Mutating a minibinder against a DUF6968 protein

The target was a DUF6968 domain-containing protein from Nonomuraea, possibly just one domain of it. Its site combined a partly hydrophobic helix face, a strand with backbone groups available for hydrogen bonding, and neighbouring loops.

Target sequence: MYEIAQRVLTLLTEPQREVTVTVGLPYEEPTGEWSCPYRIDGLAGWEHERKVSGVDSIQALEIVLTVVRSALEGSPEARDGLLVWEEFT

Starting binder, 78 residues: SRKIIEKYIKKLKEILESDSPEAFAFINLLVLLAQKGEEKTVILNIKTFAKQNDLPEEKKEELIEAGKEFIEELKEEN

Co-folded model of the target and the binder:
Amino acid sequence: MYEIAQRVLTLLTEPQREVTVTVGLPYEEPTGEWSCPYRIDGLAGWEHERKVSGVDSIQALEIVLTVVRSALEGSPEARDGLLVWEEFT
Amino acid sequence: SRKIIEKYIKKLKEILESDSPEAFAFINLLVLLAQKGEEKTVILNIKTFAKQNDLPEEKKEELIEAGKEFIEELKEEN
Repeated sequence: MYEIAQRVLTLLTEPQREVTVTVGLPYEEPTGEWSCPYRIDGLAGWEHERKVSGVDSIQALEIVLTVVRSALEGSPEARDGLLVWEEFT
Repeated sequence: SRKIIEKYIKKLKEILESDSPEAFAFINLLVLLAQKGEEKTVILNIKTFAKQNDLPEEKKEELIEAGKEFIEELKEEN
């Protein structure tokens, strides 16, 4: 994928690890729909490129962000309070 | 429409037979899209999910049918 956005989170395990969300540039499929690729490194089951679909590139982007949020919030790590995204001043 | 949404979520869980994080995120996506009436986008993402996860054709068609029924039920509620 051609990477366009990234977010790094901290997994509060021992030792601590990083979880990296990567979103790629949306692209048009030969059949006319738009795909948006993404992956989440450091989160089990998400460590390979996946994609979502939209009717245009904007919708594909909206959908990928929705799925990423659901993946993070629904993870066992997040439910155990171990997955944090810290804001910097 | 909360009762209709809960019915749809239950149906999706029955079809997928999975509690993986990916299945969870997919269900949440389908519910959100269907509530917006985005039937074409629901079907597109079912096809993409089925291909990426080698979902049997029968289960893919069950997901598509369930999505259409859910959207129709929401229209009749409004």

The binder's second helix lay against target W46, I63 and V67, while its third followed the target strand from R50 to S53 and reached Q59. All structures and outcomes described here were predicted computationally, and none was measured. Mutations always refer to the binder, and each variant was made from and compared with the best design so far, the incumbent.

The first variant, L33->F/K40->R, sharply reduced predicted binding. Both side chains kept their target partners, I63 and V55 respectively, and new contacts appeared, including a salt bridge from binder K36 to target E62. These contacts did not explain the loss.

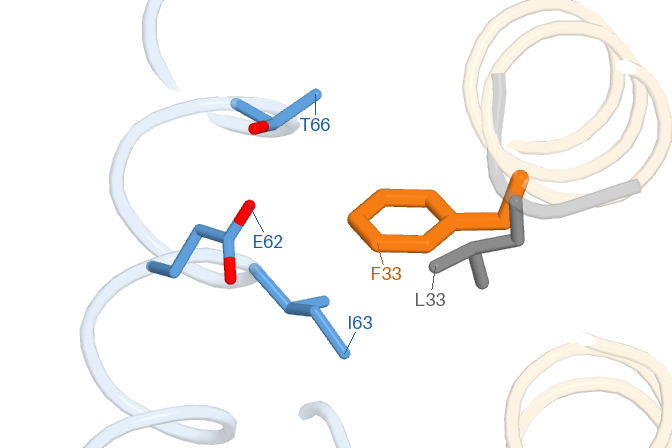
L33->F is shown with the old side chain in gray, the new in orange, and target E62, I63 and T66 in blue. Here and below, any dashes link polar atoms that lie close in one sampled model; the text counts only contacts that most of the models share.

With L33->V/N53->H, predicted affinity fell. The shorter valine no longer reached target I63, while histidine, like the asparagine before it, only grazed target R50. Lost hydrophobic packing was a plausible cause, though the two mutations were not separated.

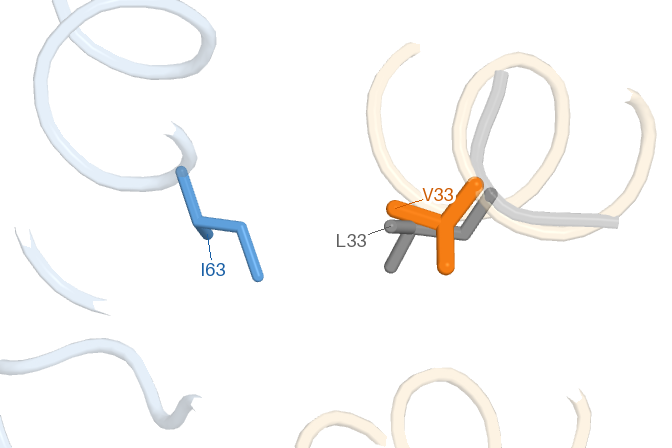
L33->V is shown beside target I63.

E22->Y/N45->Q had a strongly negative predicted effect. Tyrosine still lay against target W46 and R50 but could not replace glutamate's salt bridge to R50. The longer glutamine kept the hydrogen bond to the target S53 backbone and reached I63, while binder L33 and K40 lost their packing. Either mutation could have been responsible.

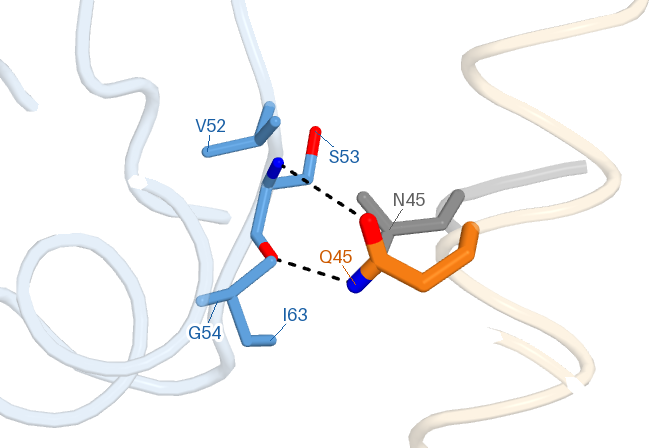
N45->Q appears among target V52, S53, G54 and I63.

F24->Y/N45->H/Q52->D was predicted to be very harmful. Binder N45 and Q52 had hydrogen-bonded to the target backbone at S53 and K51, and replacing both amides may have undone that attachment. The variant could not be placed reliably on the target, so its contacts remained unknown.

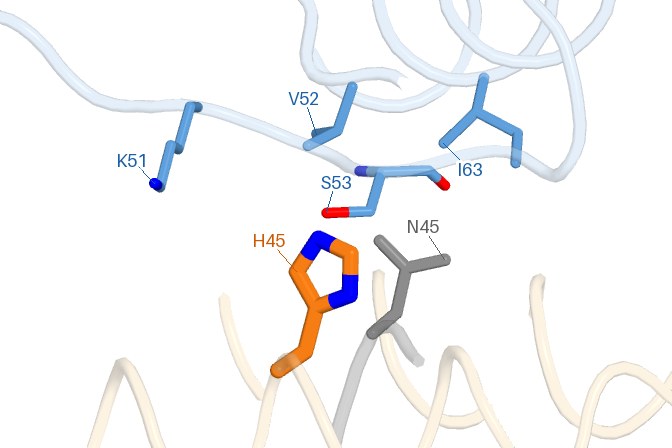
N45->H is drawn with target K51, V52, S53 and I63.

The single mutation T48->S lowered predicted affinity. Threonine had packed against target K51 and hydrogen-bonded to S53, whereas serine only brushed them. Since serine retains the hydroxyl, threonine's methyl group probably supplied packing and helped orient the bond.

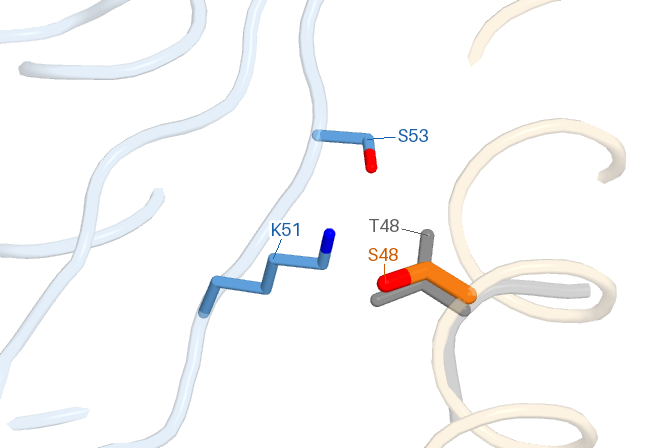
T48->S is shown beside target K51 and S53.

D19->N/T41->V/N45->Q was expected to hurt. Binder position 19 made no steady target contact in either form. Valine preserved packing against target Q59 but lacked the hydroxyl that had bonded to it. Glutamine again reached target I63 as binder L33 and K40 lost their contacts, suggesting that its extra length shifted the interface.

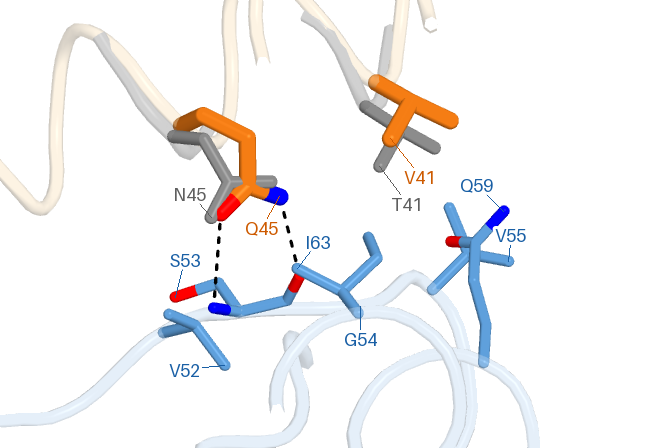
N45->Q and T41->V appear with target residues including S53, Q59 and I63.

With T48->L, predicted affinity dropped steeply. Leucine touched target K51, V52 and S53 but gave up the hydrogen bond to S53, and binder E22 stopped packing against target R50. Together with the serine result, this suggested that the position needed threonine's combination of a hydroxyl and a compact branched shape.

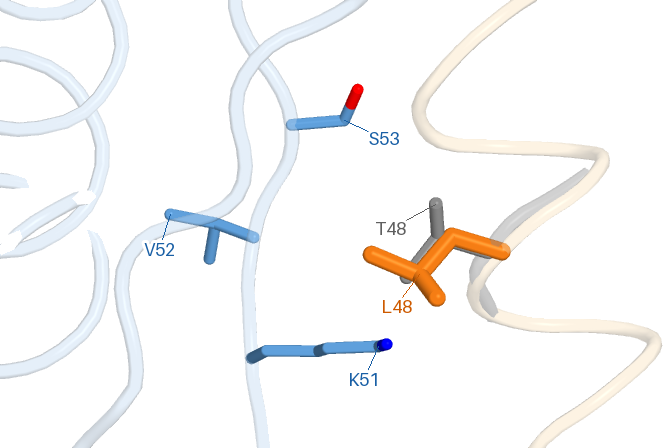
T48->L is drawn alongside target K51, V52 and S53.

F24->N improved predicted binding and gave a new incumbent. Phenylalanine had rested against target G74, whereas asparagine made no lasting target contact, so the contacts did not account for the gain. Perhaps a large hydrophobic ring was poorly buried there, and a small polar group better suited the exposure.

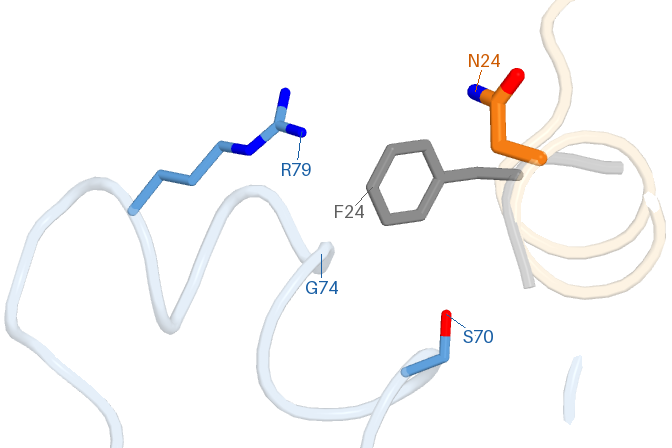
F24->N is shown with target S70, G74 and R79.

K40->S/L44->M/Q52->M greatly reduced predicted binding. Serine nearly lost touch with target V55, while M44 kept leucine's contacts with target E33 and V55. Binder M52 still lay against target R50 and K51 but had no amide to bond to the K51 backbone. The binder's own K51 also came close to target K51, so charge repulsion may have added to these losses.

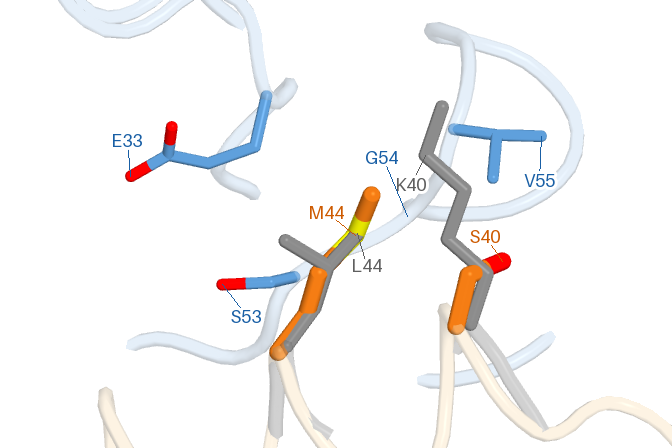
L44->M and K40->S appear with target E33, S53, G54 and V55.

The predicted effect of P21->Y was negative. Proline had sat against target W46, and tyrosine met target P76 instead. Proline rings pack well against aromatic side chains, and the new contact apparently did not compensate.

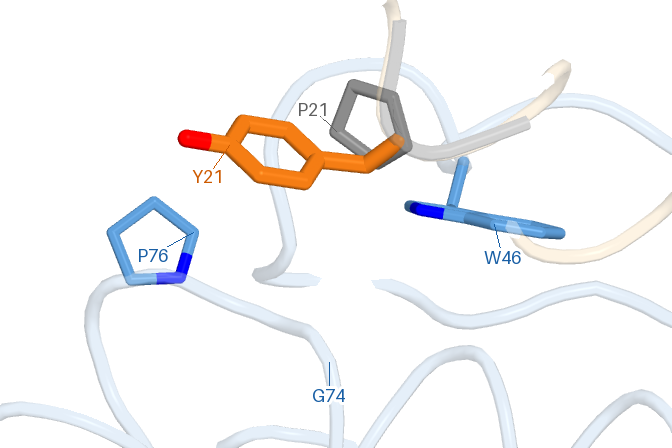
P21->Y is drawn with target W46, G74 and P76.

Predicted affinity rose with A25->V/K51->E, which became the incumbent. Alanine had touched only target W46, while valine also reached V67, S70 and A71, apparently filling space between loop and helix. Binder E51 placed a negative charge near target K51, though it made only glancing contact. Better packing, better charge pairing or both could have contributed.

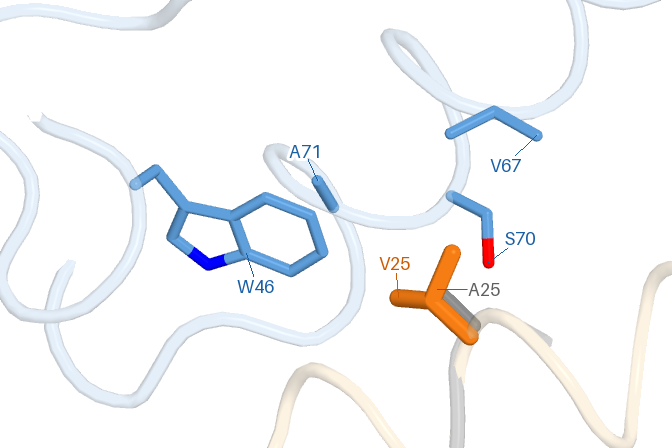
A25->V appears among target W46, V67, S70 and A71.

L32->Y/N53->L was predicted to be harmful. Where L32 had only skimmed target T66, tyrosine packed against it and hydrogen-bonded to target E62. Binder position 53 lost its faint contact with target R50. The interface looked richer, so the contacts offered no clear reason for the decline.

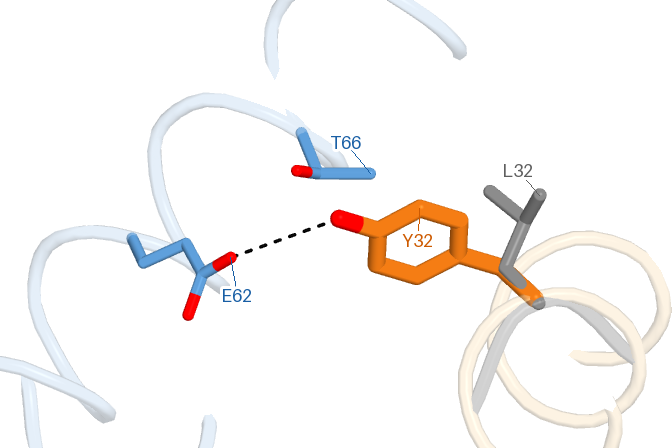
L32->Y is shown beside target E62 and T66.

P21->A/L33->P/E51->K cut predicted affinity severely. Alanine scarcely reached target W46, binder positions 29 and 33 both lost target I63, and a salt bridge from binder K36 to target E62 disappeared. Proline within a helix lacks a backbone hydrogen-bond donor and may have distorted it. Restoring lysine also removed the negative charge near target K51, so the blame could not be assigned to one mutation.

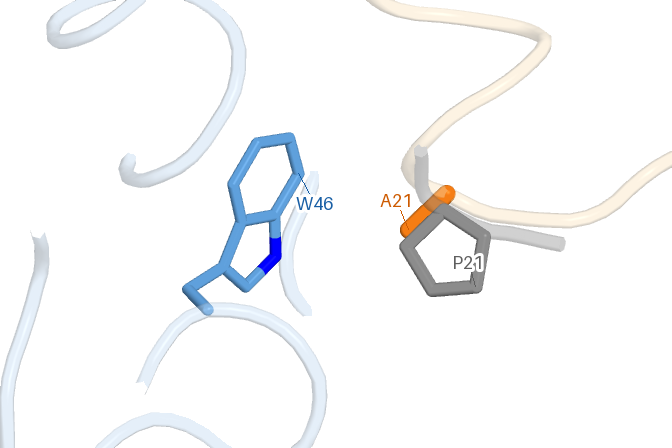
P21->A is drawn next to target W46.

E22->I/V25->Y/T48->N was expected to hurt badly. No dependable bound arrangement emerged, leaving only the old contacts to reason from. The variant removed the acid that paired with target R50 and the threonine that bonded to target S53, and tyrosine may have been too large for valine's space.

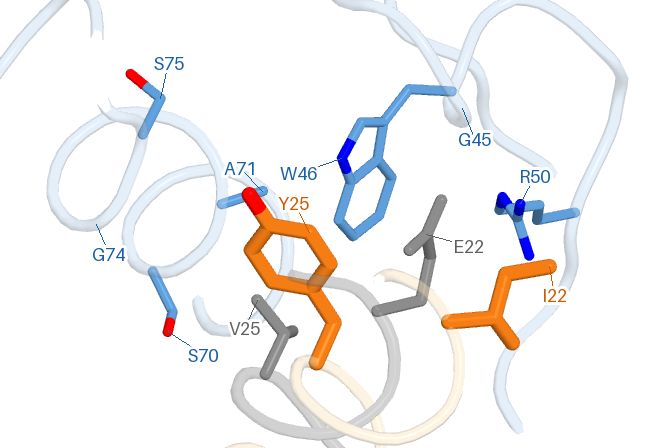
V25->Y and E22->I appear with target residues including W46, R50, S70 and A71.

E38->D/I43->V/I71->V had a positive predicted effect, and all three mutations were carried forward. In a binder loop, glutamate had barely reached target Q59, whereas the shorter aspartate hydrogen-bonded to it. Binder L33 meanwhile lost its packing against target I63. Positions 43 and 71 had no steady target contact before or after, so the gain could have come from the new bond or from changes within the binder's fold.

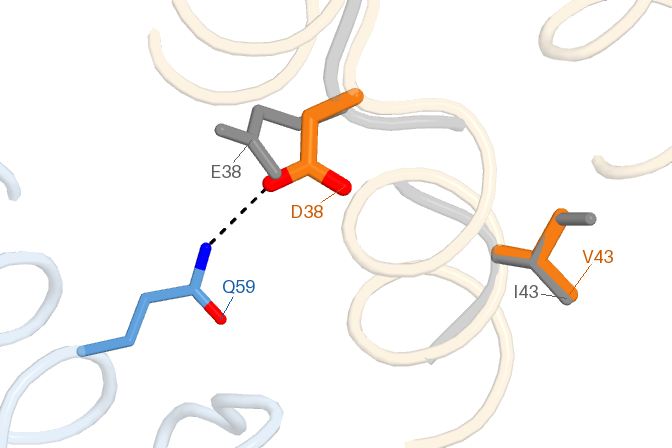
E38->D and I43->V are shown with target Q59.

With T41->I/Q52->E, predicted binding was much reduced. Isoleucine packed against target G54, Q59 and I63, but Q59 lost its hydrogen bonds from both binder positions 41 and 38. Binder P21 and K40 lost their packing too. Glutamate kept glutamine's contacts, which pointed toward position 41, although an effect of the added charge could not be excluded.

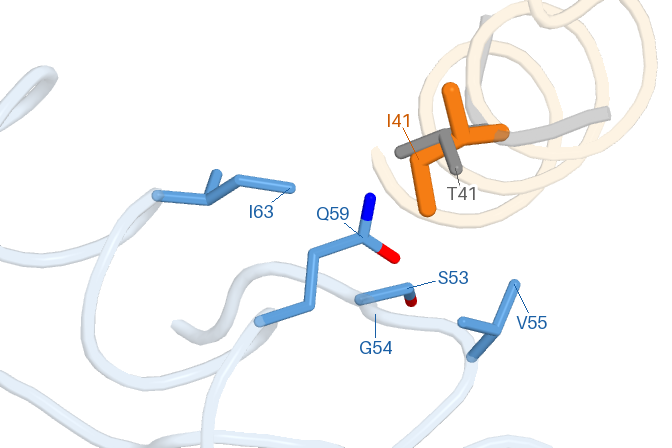
T41->I appears with target residues including G54, Q59 and I63.

E22->Y on its own caused a large fall in predicted affinity. Tyrosine kept the contact with target W46 and packed against R50, but the salt bridge was gone. Isolated this time, the mutation suggested that pairing with the arginine's charge mattered more than covering it with an aromatic ring.

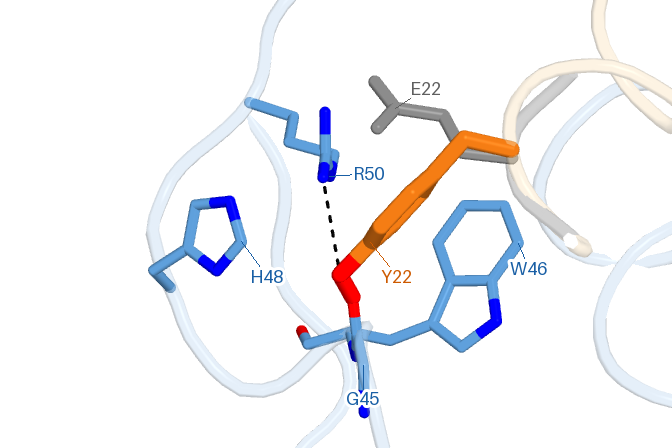
E22->Y is drawn with target G45, W46, H48 and R50.

N53->M left predicted binding essentially unchanged, and the incumbent stayed. Methionine turned a marginal contact with target R50 into steady packing, which apparently added little.

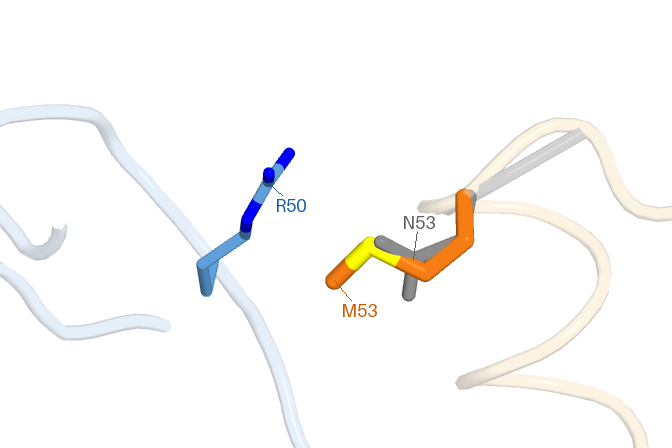
N53->M is shown beside target R50.

The best design overall carried F24->N/A25->V/E38->D/I43->V/K51->E/I71->V, and its predicted binding was far better than that of the start. Its interface was modelled with confidence and included a salt bridge from binder E51 to target K51.

Final sequence: SRKIIEKYIKKLKEILESDSPEANVFINLLVLLAQKGDEKTVVLNIKTFAEQNDLPEEKKEELIEAGKEFVEELKEEN

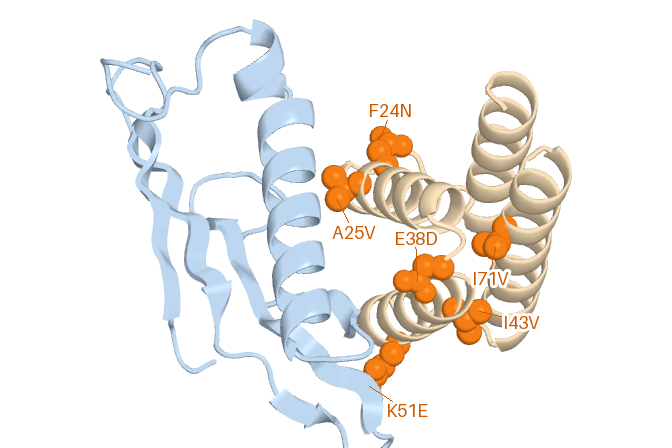
The final complex is shown with the target in pale blue, the binder in pale orange, and side chains that differ from the start as orange spheres.

Taken together, the predictions favored compact hydrophobic side chains on the binder's second helix: proline at 21 against target W46, valine at 25 between W46 and the target helix, and the retained leucine at 29 against target I63 and V67. Binder position 24 did better with asparagine than with phenylalanine. Acids suited the target's basic residues, most clearly binder E22 opposite R50 and more tentatively binder E51 opposite K51.

Elsewhere, the predictions favored polar side chains of the appropriate length. Binder N45 and Q52 bonded to the target strand's backbone, T48 to target S53, and T41 and D38 to target Q59, although only T48 was tested alone. Binder K40 and L44 added packing around target V55. The predictions argued against trading these hydrogen bonds or the R50 salt bridge for bulk, against tyrosine at 21 or 22, and, less certainly, against a large ring at 25 or a proline at 33.